# Varying a minibinder against alpha-ribazole phosphatase

The target is alpha-ribazole phosphatase from Sphingomonas.

Target sequence: MSGIVLHLLRHGITEADGRLIGRTDAQPLAEGVDACVARANGLAVDAVVSSDRARSAVPARQIAAALSLEAGEDPRWRELDFGAWDGLSFDAIDAEALAAFQAEPARHVPPGGETWPALVARVGDAIDAIDRPTLVVTHGGAMRAALASLCTFDFPHLWNIALPHAALLSLRVWPGTPRVGQIIGLVT

Starting binder sequence: LPDDTDFSGLSDDERDYFFVYFMREFLEVREEYGSDSPEFKRLTRLFAKFKKKNSDYVIRTFLN

This is the structural model for those sequences.
Amino acid sequence: MSGIVLHLLRHGITEADGRLIGRTDAQPLAEGVDACVARANGLAVDAVVSSDRARSAVPARQIAAALSLEAGEDPRWRELDFGAWDGLSFDAIDAEALAAFQAEPARHVPPGGETWPALVARVGDAIDAIDRPTLVVTHGGAMRAALASLCTFDFPHLWNIALPHAALLSLRVWPGTPRVGQIIGLVT
Amino acid sequence: LPDDTDFSGLSDDERDYFFVYFMREFLEVREEYGSDSPEFKRLTRLFAKFKKKNSDYVIRTFLN
Repeated sequence: MSGIVLHLLRHGITEADGRLIGRTDAQPLAEGVDACVARANGLAVDAVVSSDRARSAVPARQIAAALSLEAGEDPRWRELDFGAWDGLSFDAIDAEALAAFQAEPARHVPPGGETWPALVARVGDAIDAIDRPTLVVTHGGAMRAALASLCTFDFPHLWNIALPHAALLSLRVWPGTPRVGQIIGLVT
Repeated sequence: LPDDTDFSGLSDDERDYFFVYFMREFLEVREEYGSDSPEFKRLTRLFAKFKKKNSDYVIRTFLN
């Protein structure tokens, strides 16, 4: 069984710089879209998918057009639902609660939001639907959830991998139960 | 790290270092002492201090 190449691209800078954004549909900045388009130039993929948030879907549509493909949207690629923290600057978020969440995301949840394991599960479900070389334009948390799902990384290990805006993370994925993955590239 | 570590005035490189340092320490302290331990709670409080002094950095590296 051959591995399928999965490219994950983090969206670029947005109008919401300085705020924690999950469900809020922050618009991308032109520079952020351009960085994503440049990063994806020449990728050998048969499909382009994004989350249904503008900051990922807008660059995905431009990338797909450049590749003579159409972009699909899949809400399972959304960023973590930050609940009550969504849209807030970090000065407005309780620093102790934020620290507890990052220290133990399985035990702490943003109020009214989504747990880390729930994000890992829905991203895993989205990956199970991929059957050909695919580019997904998505978010930092969703990319880390993909690594947790495919490579069995614990949450602290995920921060040994830098994923700035427009980072391109490439994996080889072998479908099945269990599905497994291998990091084959990172462009930051 | 001492309880009174000053996290102000850090360069971006130093912010990267401390963030990765804290993630590694959470793993190691949890494995050795458990997440309900005073050691883990102390580490969480130090991390909260780091985040308070570096809130703009945290957004750029958080899940976001």

All structures and effects on binding here are computational predictions, not measurements.

## Gln23 and His62

Does the variant with glutamine in place of Met23 and histidine in place of Phe62 bind more tightly than the starting design?

No, far less tightly, by prediction. Gln23 keeps methionine's contacts, but His62 leaves the largely hydrophobic target pocket lined by Leu20, Phe82, Phe90, Leu98 and Phe101, moving to target Trp159. Added polarity at either position may be responsible. The starting design remains the reference, on which variants are built until one improves on it.

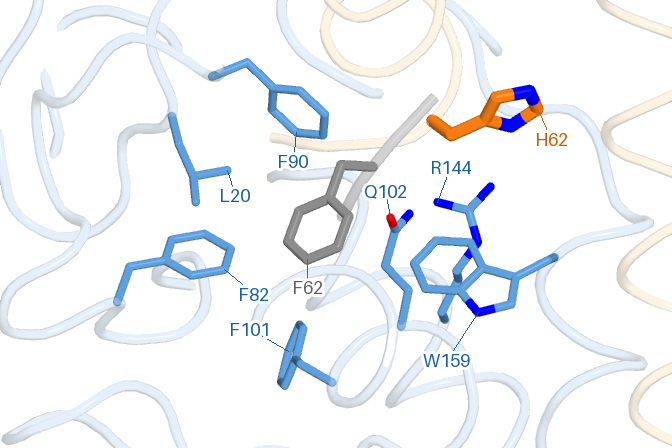
Histidine (orange) in place of Phe62 (gray), with target residues in blue, including Phe82, Phe90 and Trp159. Here and below, any dashes link polar atoms that lie close in one sampled model; only those that persist from model to model count as bonds in the text.

## Arg51 and Lys62

Would you keep or drop the variant with arginine in place of Lys51 and lysine in place of Phe62?

Drop it; predicted binding suffers greatly. Lys51 hydrogen-bonds to target Gln102 and Phe62 sits among hydrophobic side chains, but the variant cannot be placed reliably. Burying a charge could be costly, though no contacts are available to confirm that.

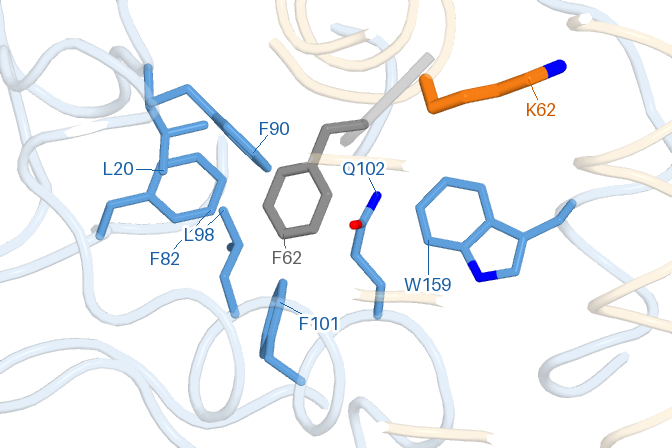
Lysine in place of Phe62, with target Phe82, Phe90 and Phe101.

## Ala40 and Asn55

What is the verdict on alanine in place of Phe40 and asparagine in place of Ser55: tighter, looser or the same?

Looser, as modelled. Ala40 loses the ring's contacts with target Ala103 and Glu104, while position 55 trades a hydrogen bond to target Asp91 for contact with target Phe90. Either loss could matter.

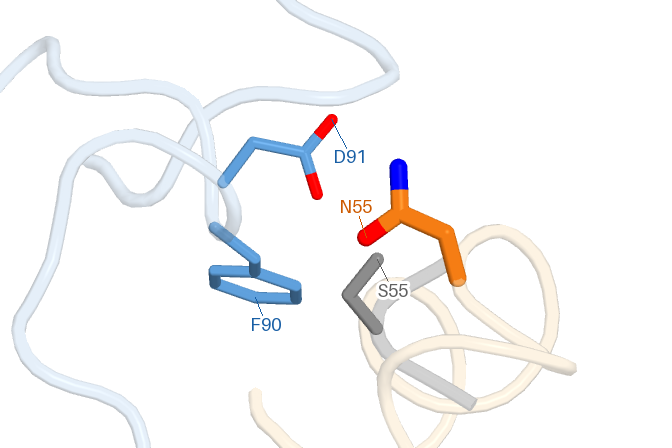
Asparagine in place of Ser55, with target Phe90 and Asp91.

## His30 and Pro48

Where do histidine in place of Arg30 and proline in place of Ala48 belong: stronger binder, weaker binder or no change?

Weaker binder, by prediction. Neither residue at position 30 steadily touches the target. Position 48 moves from target Glu96 to Ala95, and the whole binder shifts, perhaps because proline distorts its second helix.

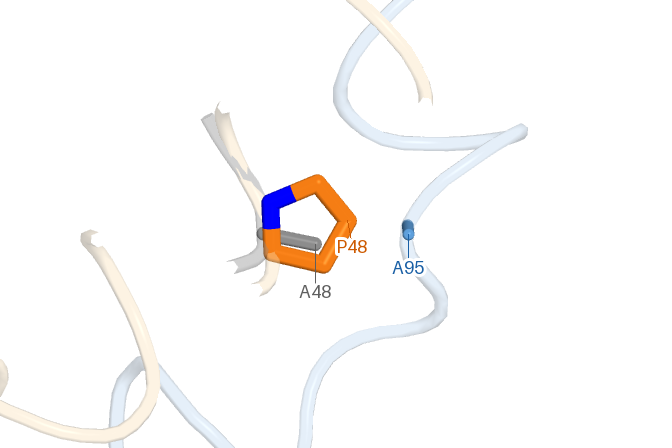
Proline in place of Ala48, with target Ala95 and the old binder overlaid on the new pose.

## Met51 and Tyr55

With methionine in place of Lys51 and tyrosine in place of Ser55, does the variant bind more tightly than the reference?

Yes, predicted binding is far tighter, and this becomes the reference. Met51 gives up the hydrogen bond to target Gln102 but stays against Leu98 and Ala99. Tyr55 exchanges the bond to target Asp91 for packing against Ser89 and Phe90. This patch seems to reward nonpolar surface, though the two contributions cannot be separated.

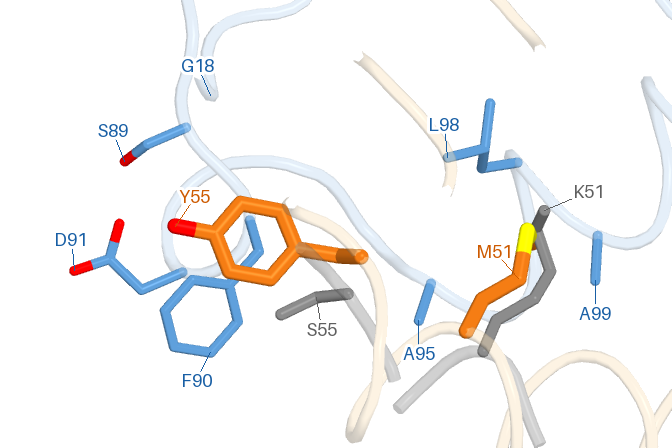
Methionine in place of Lys51 and tyrosine in place of Ser55, with target Ser89, Phe90, Leu98 and Ala99.

## Lys19, Trp30 and Leu55

Would you keep lysine in place of Phe19, tryptophan in place of Arg30 and leucine in place of Tyr55?

Drop them; modelled binding suffers badly. Phe19's packing against target Gln102 and Trp159 gives way to a hydrogen bond to the latter's backbone. Trp30 forfeits a salt bridge with target Asp154, and Leu55 reaches target Phe90 but not Ser89. Lost aromatic surface is one plausible cause.

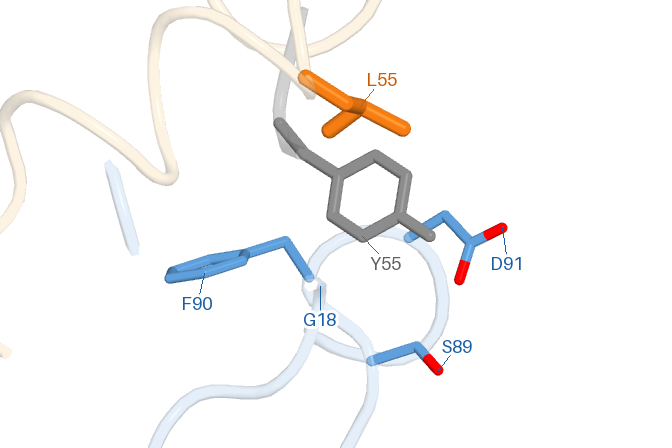
Leucine in place of Tyr55, with target Ser89 and Phe90.

## Lys27 and Ile44

Is binding tighter, looser or the same with lysine in place of Leu27 and isoleucine in place of Thr44?

Tighter, as computed, so both join the reference. The target partners stay the same: Pro156 and His157 for Lys27, Ala99 and Ala100 for Ile44. Isoleucine may suit those alanines better than polar threonine does, but the contacts do not say which replacement helps.

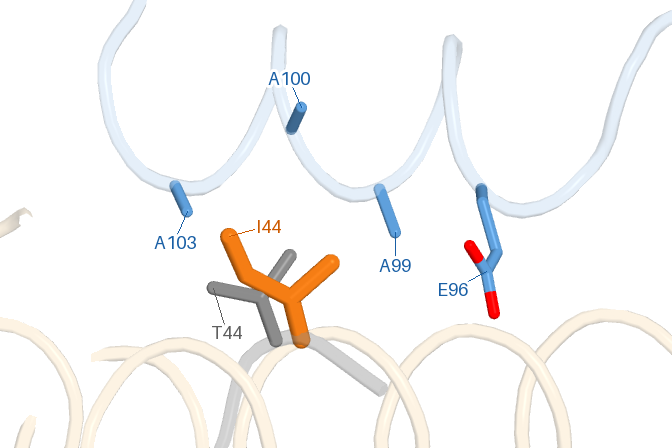
Isoleucine in place of Thr44, with target Ala99 and Ala100.

## Asn35, Glu44 and Tyr62

Do asparagine in place of Ser35, glutamate in place of Ile44 and tyrosine in place of Phe62 make a stronger, weaker or unchanged binder?

A weaker one, by prediction. Asn35 preserves hydrogen bonds to target Glu104 and Arg107. Phe62 by now rests against target Trp159, as does Tyr62. Glu44 is the likeliest cause, since it loses target Ala99 and brings negative charge near target Glu104.

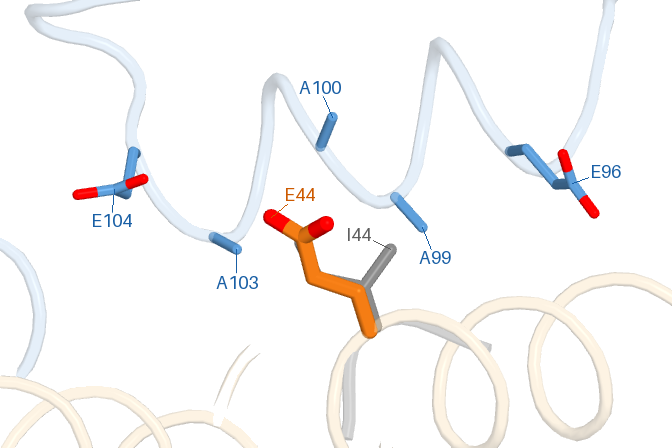
Glutamate in place of Ile44, with target Ala99, Ala100 and Glu104.

## Gln27 and Tyr47

Does the variant with glutamine in place of Lys27 and tyrosine in place of Phe47 bind more tightly than the reference?

No, it is expected to bind less tightly. Gln27 loses target His157. Tyr47 adds a hydrogen bond to target Gln102, but binder Phe19 and Met23 lose touch with that residue, which may outweigh the gain.

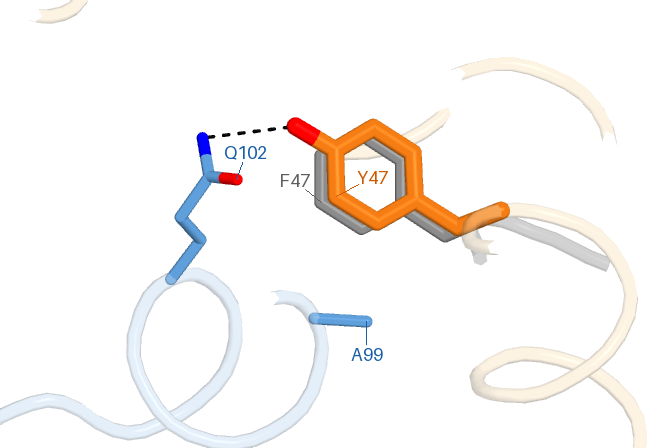
Tyrosine in place of Phe47, with target Ala99 and Gln102.

## Tyr40 and Tyr60

Would you keep or drop tyrosine in place of both Phe40 and Arg60?

Drop it; predicted binding suffers. Position 40 trades packing against target Ala103 and Glu104 for a hydrogen bond to the glutamate, which loses its bond to binder Ser35. Tyr60 keeps arginine's contacts and adds target Ile13, apparently without making up the difference.

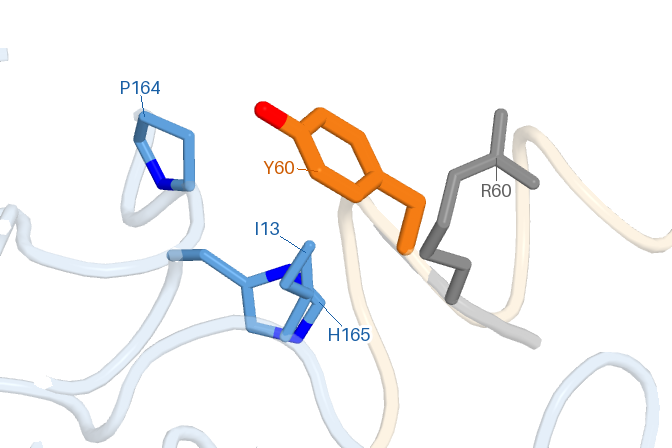
Tyrosine in place of Arg60, with target Ile13 and His165.

## Ile51, Gln59 and Leu60

What is the verdict on isoleucine in place of Met51, glutamine in place of Ile59 and leucine in place of Arg60?

Much looser, as modelled. The shorter, branched Ile51 misses target Phe90. Position 59 swaps packing against target Arg19 and Leu20 for a bond to Gly18's backbone and contact with Phe90. Leu60 lets go of target Arg10 and His165. These losses may add up.

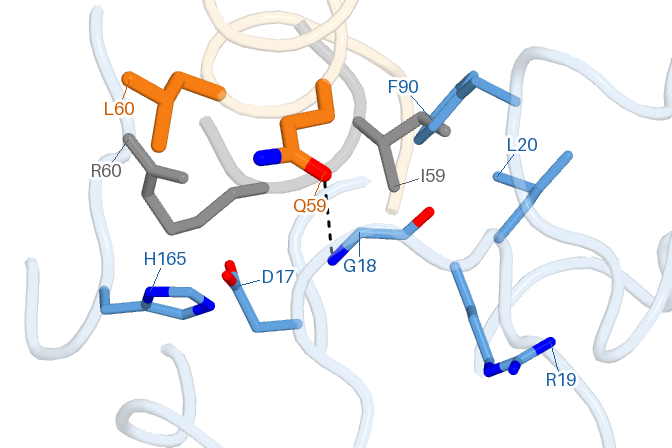
Glutamine in place of Ile59 and leucine in place of Arg60, with target Gly18, Leu20, Phe90 and His165.

## Glu27 and Asn48

How would you sort glutamate in place of Lys27 and asparagine in place of Ala48: stronger, weaker or no change?

Weaker, by prediction. Glu27 loses target His157 and Asn48 loses target Glu96. Binder Ile44 and Met51 also shed contacts with the helix bearing Glu96, suggesting that the larger asparagine disturbs a close fit.

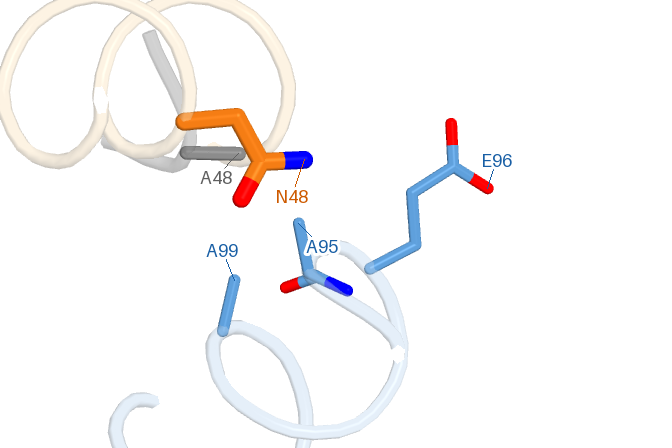
Asparagine in place of Ala48, with target Ala95, Glu96 and Ala99.

## Met26 and Leu27

With methionine in place of Phe26 and leucine in place of Lys27, does the variant bind more tightly than the reference?

No, less tightly, as computed. Met26 still meets target Ala103, while Leu27 keeps target Pro156 but loses His157. Leucine reaches that histidine in the starting design, so the loss may depend on its neighbors.

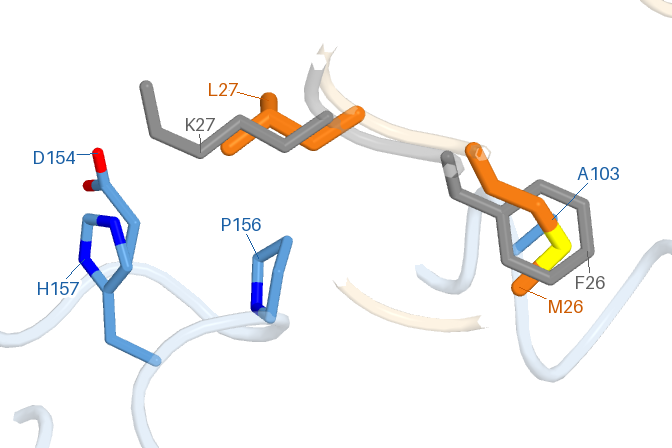
Methionine in place of Phe26 and leucine in place of Lys27, with target Ala103, Pro156 and His157.

## Trp47 and Asn60

Would you keep tryptophan in place of Phe47 and asparagine in place of Arg60?

Drop them; predicted binding falls sharply. Both add hydrogen bonds, Trp47 to target Gln102 and Asn60 to target Asp17 and Gly18. Yet binder Phe19 and Met23 lose target Gln102, as they do with Tyr47, so a larger ring may crowd this spot.

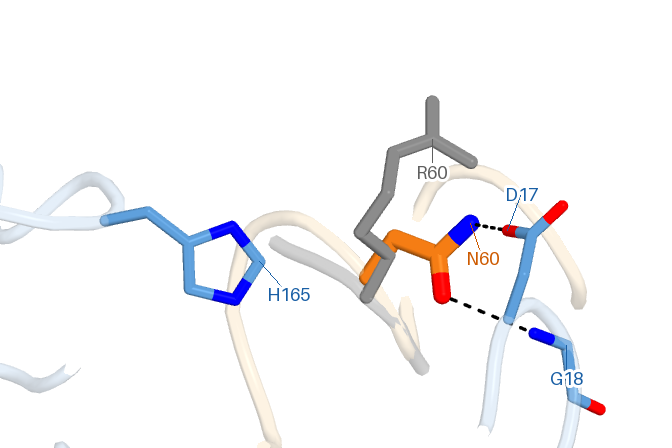
Asparagine in place of Arg60, with target Asp17, Gly18 and His165.

## Met19, Asp44 and Gln61

Is binding tighter, looser or the same with methionine in place of Phe19, aspartate in place of Ile44 and glutamine in place of Thr61?

Far looser, by prediction. Met19 loses target Gln102, while Gln61 preserves the backbone bond to target Arg10. Asp44 only grazes the target alanines that isoleucine covers, again suggesting that an acid suits them poorly.

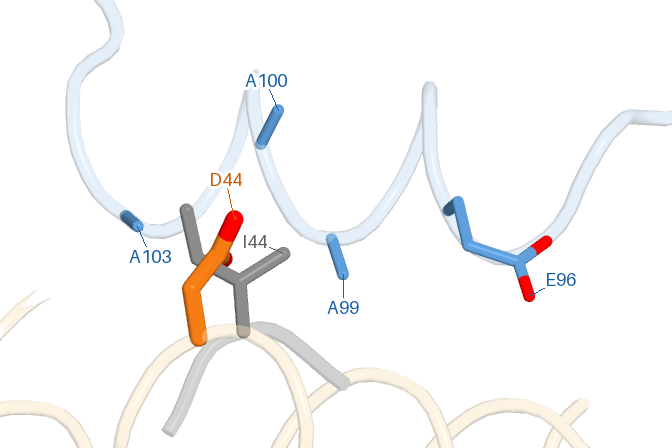
Aspartate in place of Ile44, with target Ala99, Ala100 and Ala103.

## Met40, Ala43 and Tyr62

Do methionine in place of Phe40, alanine in place of Leu43 and tyrosine in place of Phe62 make a stronger, weaker or unchanged binder?

A stronger one, as modelled, and it becomes the reference. Met40 keeps target Glu104 but leaves Ala103, which binder Ile44 now reaches. Position 43 has no lasting target contact either way, and Tyr62 stays against target Trp159. The helices may settle together better, but these small shifts do not clearly explain the gain.

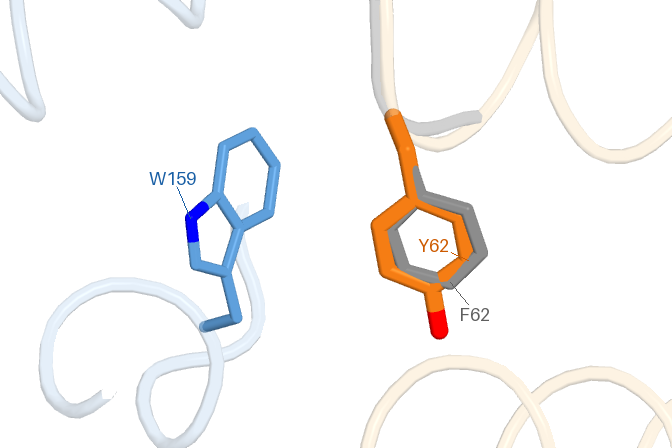
Tyrosine in place of Phe62, with target Trp159.

## Tyr27 and Tyr36

Does the variant with tyrosine in place of both Lys27 and Asp36 bind more tightly than the reference?

No, less tightly, by prediction. Tyr27 retains target Pro156 and His157. Tyr36 lies against target Arg107 but cannot form aspartate's salt bridge, a plausible source of the decline.

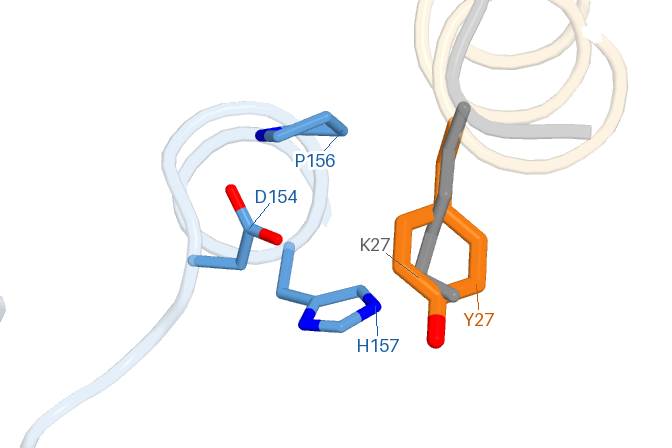
Tyrosine in place of Lys27, with target Asp154, Pro156 and His157.

## What does this target want from a binder?

The best design carries Lys27, Met40, Ala43, Ile44, Met51, Tyr55 and Tyr62, and is predicted to bind far better than the start.

Final sequence: LPDDTDFSGLSDDERDYFFVYFMREFKEVREEYGSDSPEMKRAIRLFAKFMKKNYDYVIRTYLN

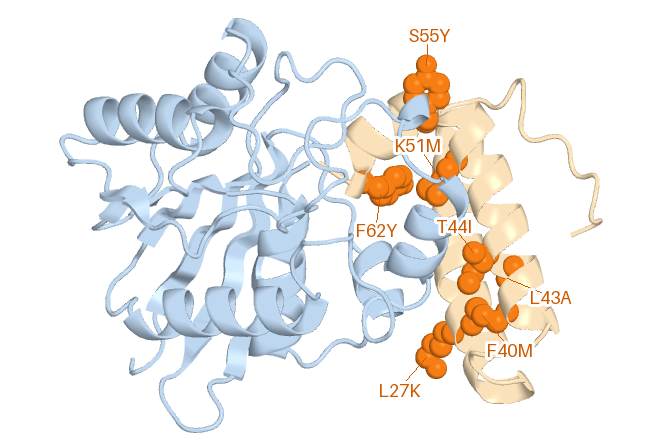
The final complex, with the target pale blue, the binder pale orange and side chains that differ from the start as orange spheres.

Because replacements come in groups, each positional preference is an inference. The predictions favor a largely nonpolar face on the binder's second helix: Ile44 over target Ala99, Ala100 and Ala103, a small Ala48, and flexible Met51 with aromatic Tyr55 at target Phe90. They also favor binder Phe19, Met23, Phe47 and an aromatic residue at 62 around target Gln102 and Trp159.

Elsewhere, they favor Lys27 against target Pro156 and His157, Ser35 bonded to target Glu104, and acidic Asp36 paired with target Arg107. Near the binder's end, they favor hydrophobic Ile59 and a long Arg60 that reaches target His165.

The predictions argue against acids at binder position 44, proline or asparagine at 48, larger rings at 47, and histidine or lysine at 62. Variants that gain hydrogen bonds while losing packing tend to fare worse.